# A helical minibinder for a tail tube protein

A phenylalanine near the end of a helix is the landmark of this site on the target, the tail tube GTA-gp10-like protein. Alanine, leucine and valine side chains form a nonpolar strip leading up to its ring, with charged residues along the margins. The binder, 63 residues long, lays two helices over this surface.

Target sequence: MAIEEKPFPLDVNEARGEVALWVDDVPLVLAAEMGRLSAVSTRLQCKSLNDLFLRLSDVEAAATVAGIELLTVKGKPLEAITKLKLKHFGDCRVAFLAVLAHHFDGEDPGNVEAADKAA

Starting binder sequence: SPTRRILRRALRRLRRAYERRERRFERSVRDGASDEAIQQERFNLQIIGILMPRIIRLLEEMR

A model of the two together, with the target as the first chain:
Amino acid sequence: MAIEEKPFPLDVNEARGEVALWVDDVPLVLAAEMGRLSAVSTRLQCKSLNDLFLRLSDVEAAATVAGIELLTVKGKPLEAITKLKLKHFGDCRVAFLAVLAHHFDGEDPGNVEAADKAA
Amino acid sequence: SPTRRILRRALRRLRRAYERRERRFERSVRDGASDEAIQQERFNLQIIGILMPRIIRLLEEMR
Repeated sequence: MAIEEKPFPLDVNEARGEVALWVDDVPLVLAAEMGRLSAVSTRLQCKSLNDLFLRLSDVEAAATVAGIELLTVKGKPLEAITKLKLKHFGDCRVAFLAVLAHHFDGEDPGNVEAADKAA
Repeated sequence: SPTRRILRRALRRLRRAYERRERRFERSVRDGASDEAIQQERFNLQIIGILMPRIIRLLEEMR
């Protein structure tokens, strides 16, 4: 039986909503905790949390770079950004959708208003 | 594939979240929650409703 992908070299805590991402040869672990989402929203000057979610899921260039930098909890996001090309955006979209899905499923969204104000 | 597995898991999580939040929204309206709380739950449902079709489309493209 052949292995379809090379082993991922970082620990991924799925229970905490962590998601693996390769950018080129750089492994990253992403998580969409509310504080990190707020930081991305502030960096992008989003009008709302809804604006942030749509921009990440659309893999806009600025949102993708900010997402890699600020949502990475393990790995070297700045190195990944230097190697980021358009062909990598599909994998980024998958990772962003996965962290957002976990955010809605696993966490209490009680401070969404505070995140909107921070944008 | 690992990508397909990730997307299926994400879709399952969003479906669960949608069901839970839809019930919370219904309770909030029934119990007379503030306009702000009701609107926040509406926004959450709207976002999930946008994300799920995007995941479904990606999964169909990977057939």

All structures and outcomes described here come from computation, and none from experiment. Each mutant is made from the best binder so far, called the working design, and is compared with it. Substitutions always refer to the binder.

## 1. A10V

A10V is predicted to be strongly deleterious. In the starting design, this alanine of the first helix rests against target A98, whereas the mutant cannot be placed reliably on the target. The likely reason is that the helices approach too closely here to admit a branched side chain.

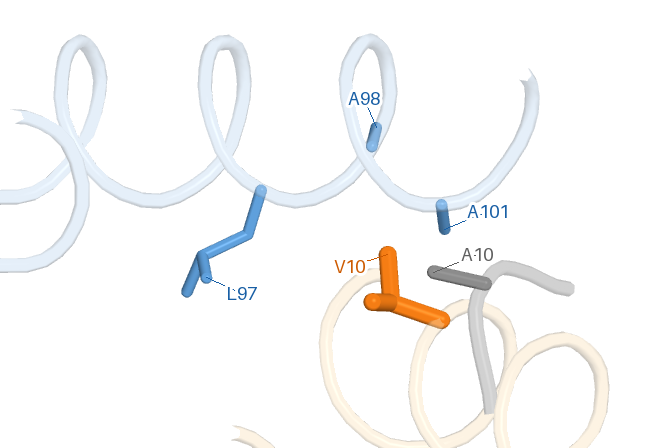
A10V beside target L97, A98 and A101, with the old side chain gray, the new one orange and target residues blue. These views use one predicted model apiece and draw its polar contacts as dashes; the description keeps to bonds found in a majority of the models.

## 2. T3I/R21F/L51V

T3I/R21F/L51V ranks worse than the starting design. Binder position 3 still meets target V94, but phenylalanine at 21 cannot make arginine's hydrogen bond to the target F104 backbone. In the second helix, L51 lies against target L100 and F104, while the shorter valine only grazes F53, S57 and L97. Either loss could contribute.

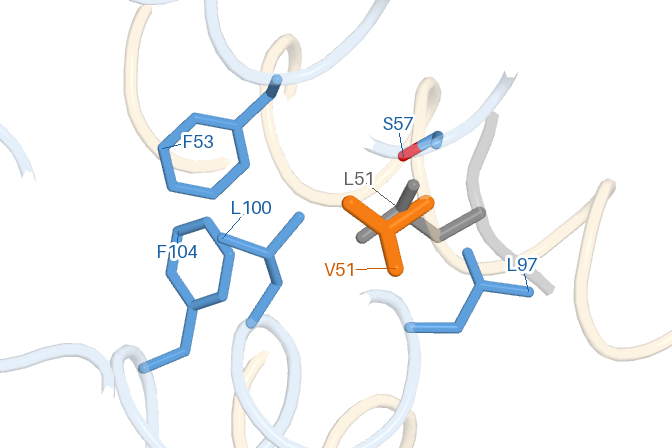
L51V among target F53, S57, L97, L100 and F104.

## 3. L7N/I47L/I50M/L51V

The combination L7N/I47L/I50M/L51V is expected to reduce affinity. Binder N7 leaves target V94 for A98 and a hydrogen bond to the A20 backbone. Position 47 trades target N50 for L49, the methionine reaches N50, and the valine meets F53, L54 and L97. The binder shifts, and its T3 and I6 also leave target V94, suggesting that the new contacts repay this lost nonpolar packing poorly.

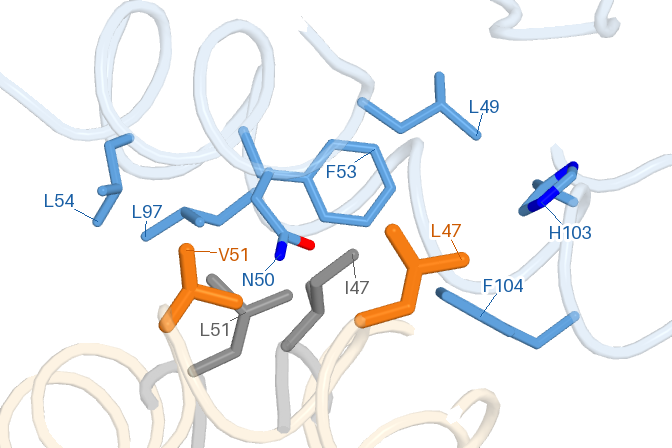
I47L and L51V near target L49, N50, F53, L54, L97 and F104.

## 4. P2R/R9E/L14F/I47L

P2R/R9E/L14F/I47L is predicted to be neutral and is not kept. R9E removes a salt bridge to target E14, while the new arginine leaves target E5 to bond with the K6 backbone. Phenylalanine at 14 adds target L100 to its partners, and leucine at 47 adds target L54. Gains and losses may cancel, or each may be small.

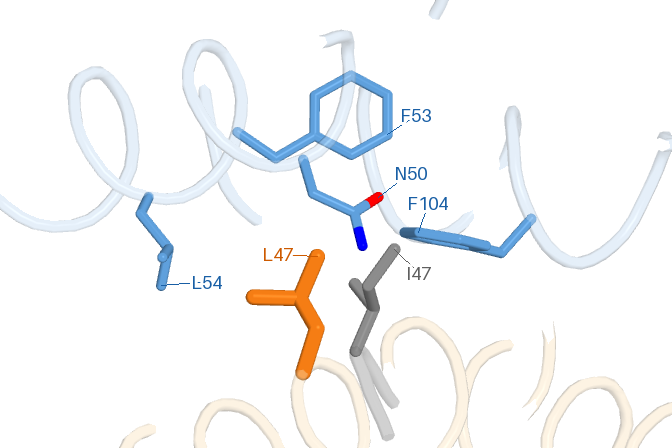
I47L with target N50, F53, L54 and F104.

## 5. R9E/R21N/N44K

The R9E/R21N/N44K mutant ranks level with the starting design, which stays in place. The salt bridge to target E14 and the hydrogen bond to the F104 backbone disappear. As the binder shifts, position 44 exchanges contact with target F104 for a salt bridge to D108. Neither arginine appears indispensable, although the lysine may be compensating.

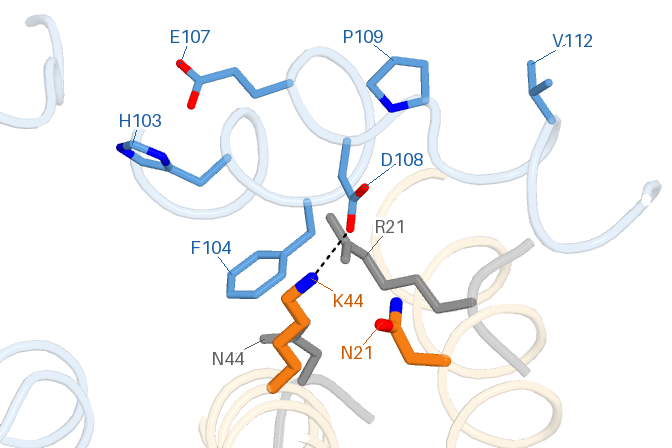
N44K and R21N near target F104, E107, D108 and P109.

## 6. L14Y/R16N/I47V

L14Y/R16N/I47V comes out behind in the prediction. The tyrosine reaches target L100 and hydrogen bonds to the backbone of L97 and A101, and the valine retains isoleucine's partners. R16N, however, gives up a salt bridge to target D105. That loss, or the cost of burying a hydroxyl group, may outweigh the added bonds.

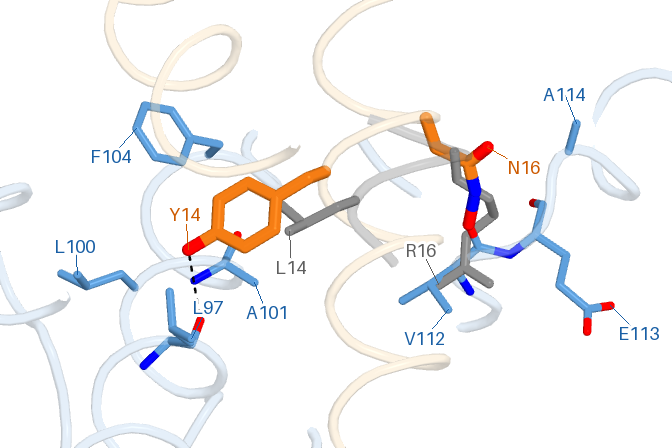
L14Y and R16N with target L97, L100, A101 and F104.

## 7. L14F/R24G/E41Y

L14F/R24G/E41Y is predicted to boost binding and becomes the working design. In a shifted pose, the phenylalanine keeps leucine's contacts with target A101 and F104 and extends to L100, covering more of the strip without a polar group. The tyrosine reaches target G110, where glutamate had no lasting partner, and position 24 stays clear of the target. Since L14F also occurs in the neutral fourth mutant, it cannot take the credit alone.

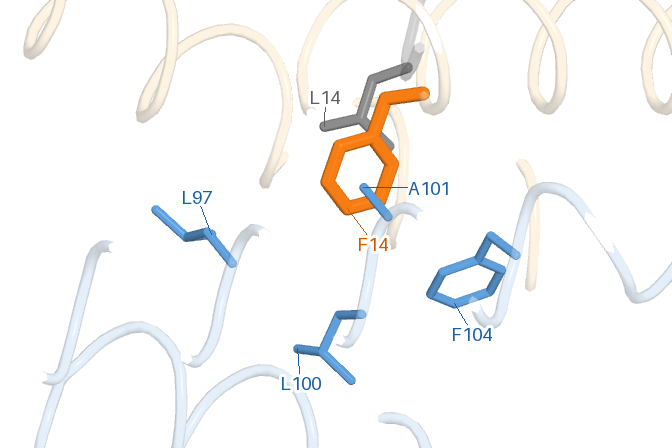
L14F beside target L97, L100, A101 and F104.

## 8. R9L/R21F/R54N

A large drop in affinity is expected for R9L/R21F/R54N. Binder position 9 loses its salt bridge to target E14, and position 21 loses its hydrogen bonds to the F104 and E107 backbone. Binder R54 had bonded to target S57 and D58, whereas asparagine merely brushes S57 and R93. Stripping several arginines from an acidic surface, with no new polar pairing, plausibly explains the decline.

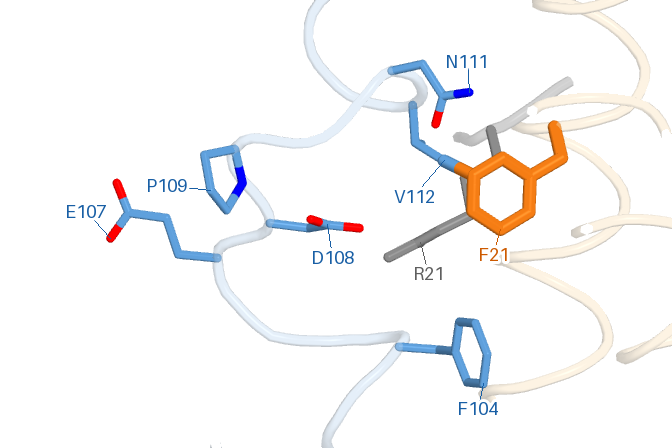
R21F near target F104, E107, D108 and P109.

## 9. F43Q

The single substitution F43Q is predicted to be beneficial and is carried forward. This residue of the second helix hydrogen bonds to target N50 through its own backbone both before and after, so the contacts do not explain the gain. Glutamine may simply suit a partly exposed position better than an aromatic ring does.

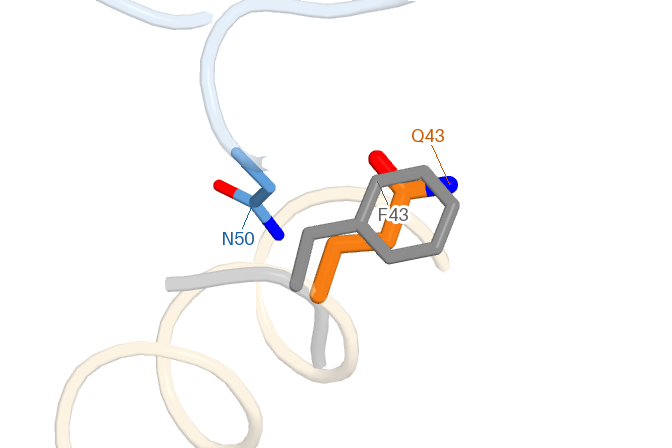
F43Q next to target N50.

## 10. R21N/Q40A/I47L/G49A

R21N/Q40A/I47L/G49A ranks far worse than the working design. Binder R21 had rested on target F104 and bonded to its backbone, but asparagine only skims P109. Leucine at 47 loses target L54, and neither alanine makes a lasting contact. R21N and I47L have each appeared in neutral mutants, so the cause may lie in their combination, the changed background or the alanines.

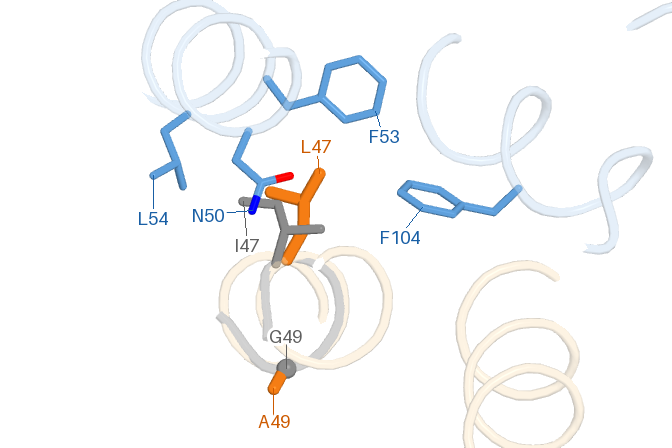
I47L and G49A with target N50, F53, L54 and F104.

## 11. E36Q/N44D/R54E/I55V

E36Q/N44D/R54E/I55V is expected to enhance affinity, and all four substitutions enter the working design. Reversing the charge at binder position 54 changes its partner: arginine engaged target S57 and D58, while glutamate forms a salt bridge with R93. The aspartate settles against target F104, the valine keeps the contact with L97, and position 36 remains outside the interface.

Along the first helix, binder R5, I6 and A10 gain contacts with target E14, V19 and A98, respectively, although binder F14 loses F104. The benefit may therefore reflect better overall seating as much as the new charge pair.

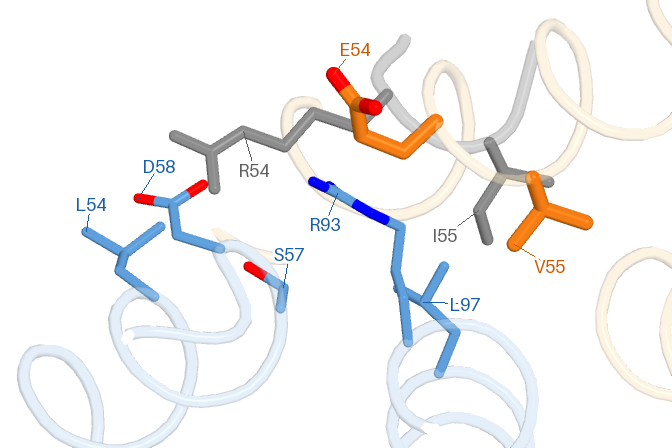
R54E and I55V among target L54, S57, D58, R93 and L97.

## 12. I48F

I48F is predicted to diminish binding sharply. Both side chains lie against target F104, and the neighboring binder I47 loses target N50 while other contacts are gained. These changes hardly account for so large an effect. One inference is that the space beside F104 fits a compact aliphatic group better than a rigid ring.

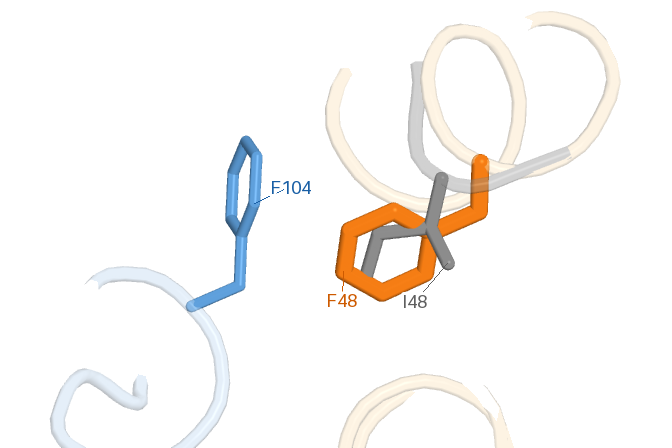
I48F beside target F104.

## 13. F14W

With F14W, the binder ranks worse. Tryptophan preserves the contacts with target L100 and A101, adds F104 and donates a hydrogen bond to the L97 backbone. As with tyrosine earlier, extra contacts accompany a poorer prediction, which suggests that a larger ring bearing a polar group fits this spot less well than phenylalanine.

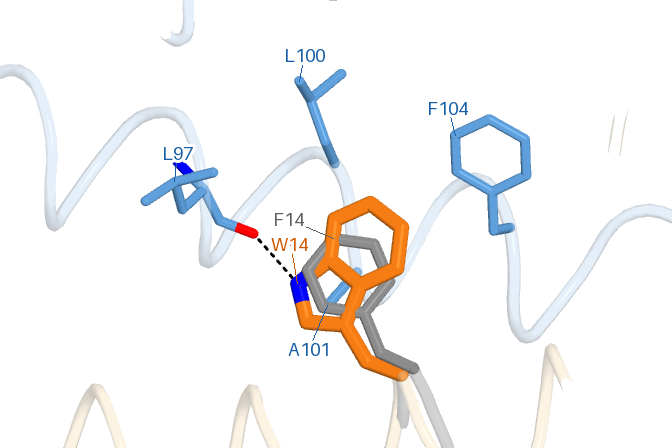
F14W with target L97, L100, A101 and F104.

## 14. A17P

A17P comes out far behind in the prediction. Proline touches target F104 as alanine does, but binder R13 loses target H102, binder F14 trades L100 for F104, and binder R20 loses its bond to the D105 backbone. Proline lacks the amide hydrogen that a helix needs, so it probably distorts the segment carrying these residues.

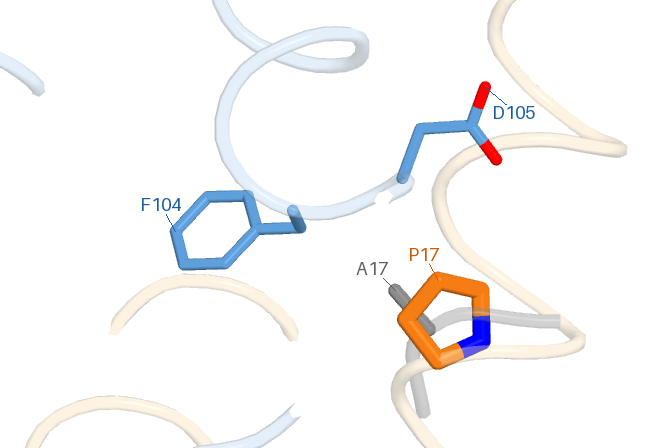
A17P near target F104 and D105.

## 15. Q40K

Q40K is expected to leave affinity about unchanged and is not adopted. Glutamine rests on target P109, whereas lysine makes only glancing contact with E107, and binder Y41 loses its hydrogen bond to target D108. These peripheral interactions seem to contribute little.

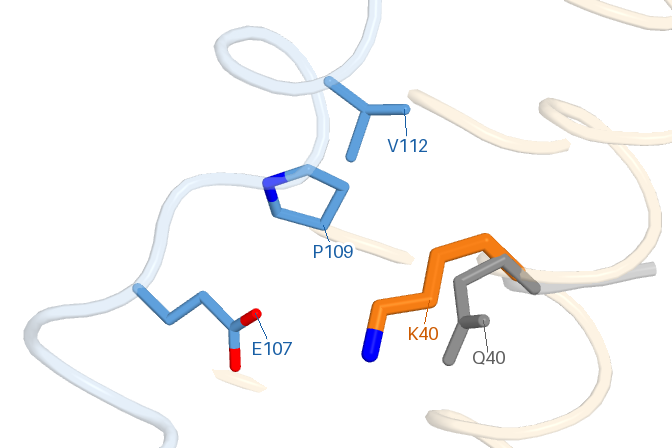
Q40K with target E107, P109 and V112.

## 16. F14D/R16N/A33R/Q40M

F14D/R16N/A33R/Q40M is predicted to be severely deleterious. No dependable model of the complex emerges, so only the former contacts offer clues. Aspartate would put a charge where phenylalanine covered target L100 and A101, and asparagine cannot keep the salt bridge to D105. These seem likelier causes than the changes at loop position 33 or peripheral position 40, though none is isolated.

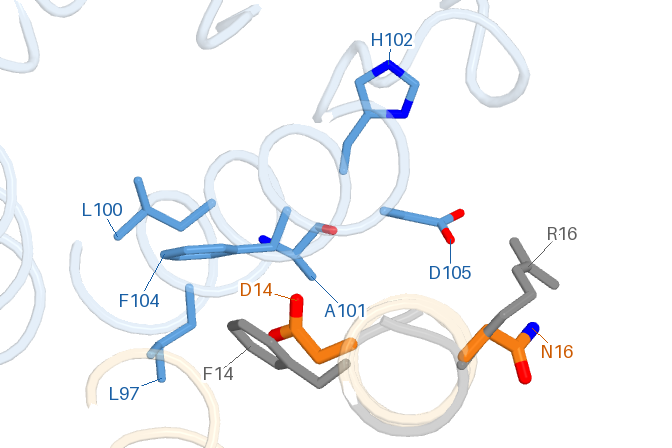
F14D and R16N laid onto the working design's pose, near target L100, A101, F104 and D105.

## 17. Y41I

The prediction for Y41I is neutral, and tyrosine stays. Its ring lies on target P109, with hydrogen bonds to D108 and the G110 backbone, while isoleucine has no persistent partner. Such bonds at the rim may be worth little more than the bonds to water that they replace.

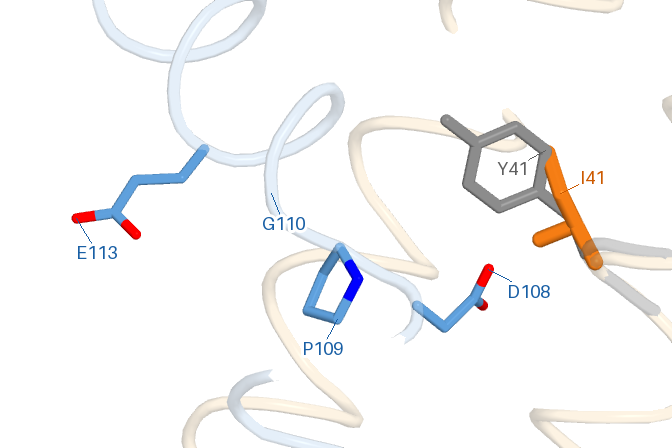
Y41I near target D108, P109, G110 and E113.

## 18. S1D/R20K/L51R/V55L

S1D/R20K/L51R/V55L is expected to reduce affinity greatly. Lysine at 20 loses arginine's salt bridge and backbone hydrogen bond to target D105. Arginine at 51 bonds to target S57 and D58 but brings a charged group beside nonpolar F53 and L97, and binder I47 loses target L54. Either substitution could be costly, while contacts at binder positions 1 and 55 change little.

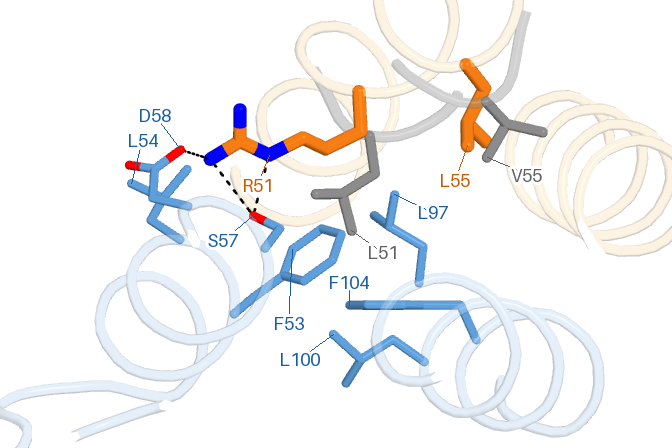
L51R and V55L among target F53, L54, S57, D58 and L97.

## The resulting design and what the target favors

The best design is mutant 11, which ranks far better than the start and has a confidently predicted interface. It carries L14F/R24G/E36Q/E41Y/F43Q/N44D/R54E/I55V.

Final binder sequence: SPTRRILRRALRRFRRAYERRERGFERSVRDGASDQAIQQYRQDLQIIGILMPEVIRLLEEMR

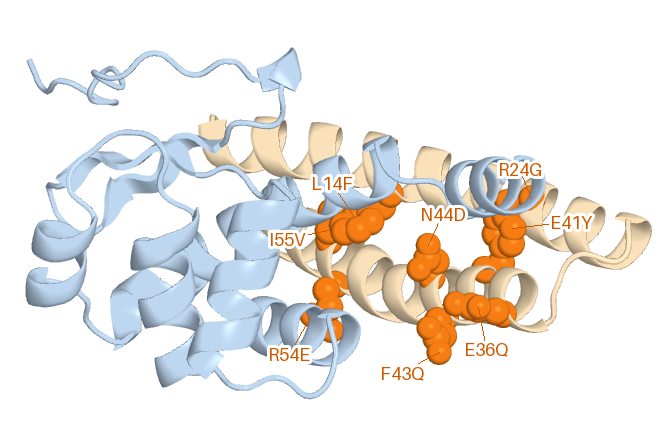
The whole final complex, with the target pale blue, the binder pale orange and side chains that differ from the start as orange spheres.

The predictions favor a closely fitted nonpolar center. The binder's first helix does best with alanine at 10 and 17, facing target A98 and F104, and phenylalanine at 14 over L100 and A101. On the second helix, aliphatic I47, I48, L51 and V55 cover target F53, L54, F104 and L97. Single substitutions argue against valine at 10, tryptophan at 14, proline at 17 and phenylalanine at 48. Combined mutants suggest, less firmly, avoiding a charge at 14 or 51 and a shorter side chain at 51.

Around this center, the predictions favor binder arginines at 16 and 20 toward target D105, a charged residue at 54 with a partner to meet, as glutamate meets target R93, and glutamine over phenylalanine at 43. Binder R9 and R21 can be replaced in some combinations, although most mutants lacking R21 rank worse. Rim positions 40 and 41 tolerate the changes tried. Throughout, the predictions reward side chains of suitable size and polarity more reliably than they reward additional contacts.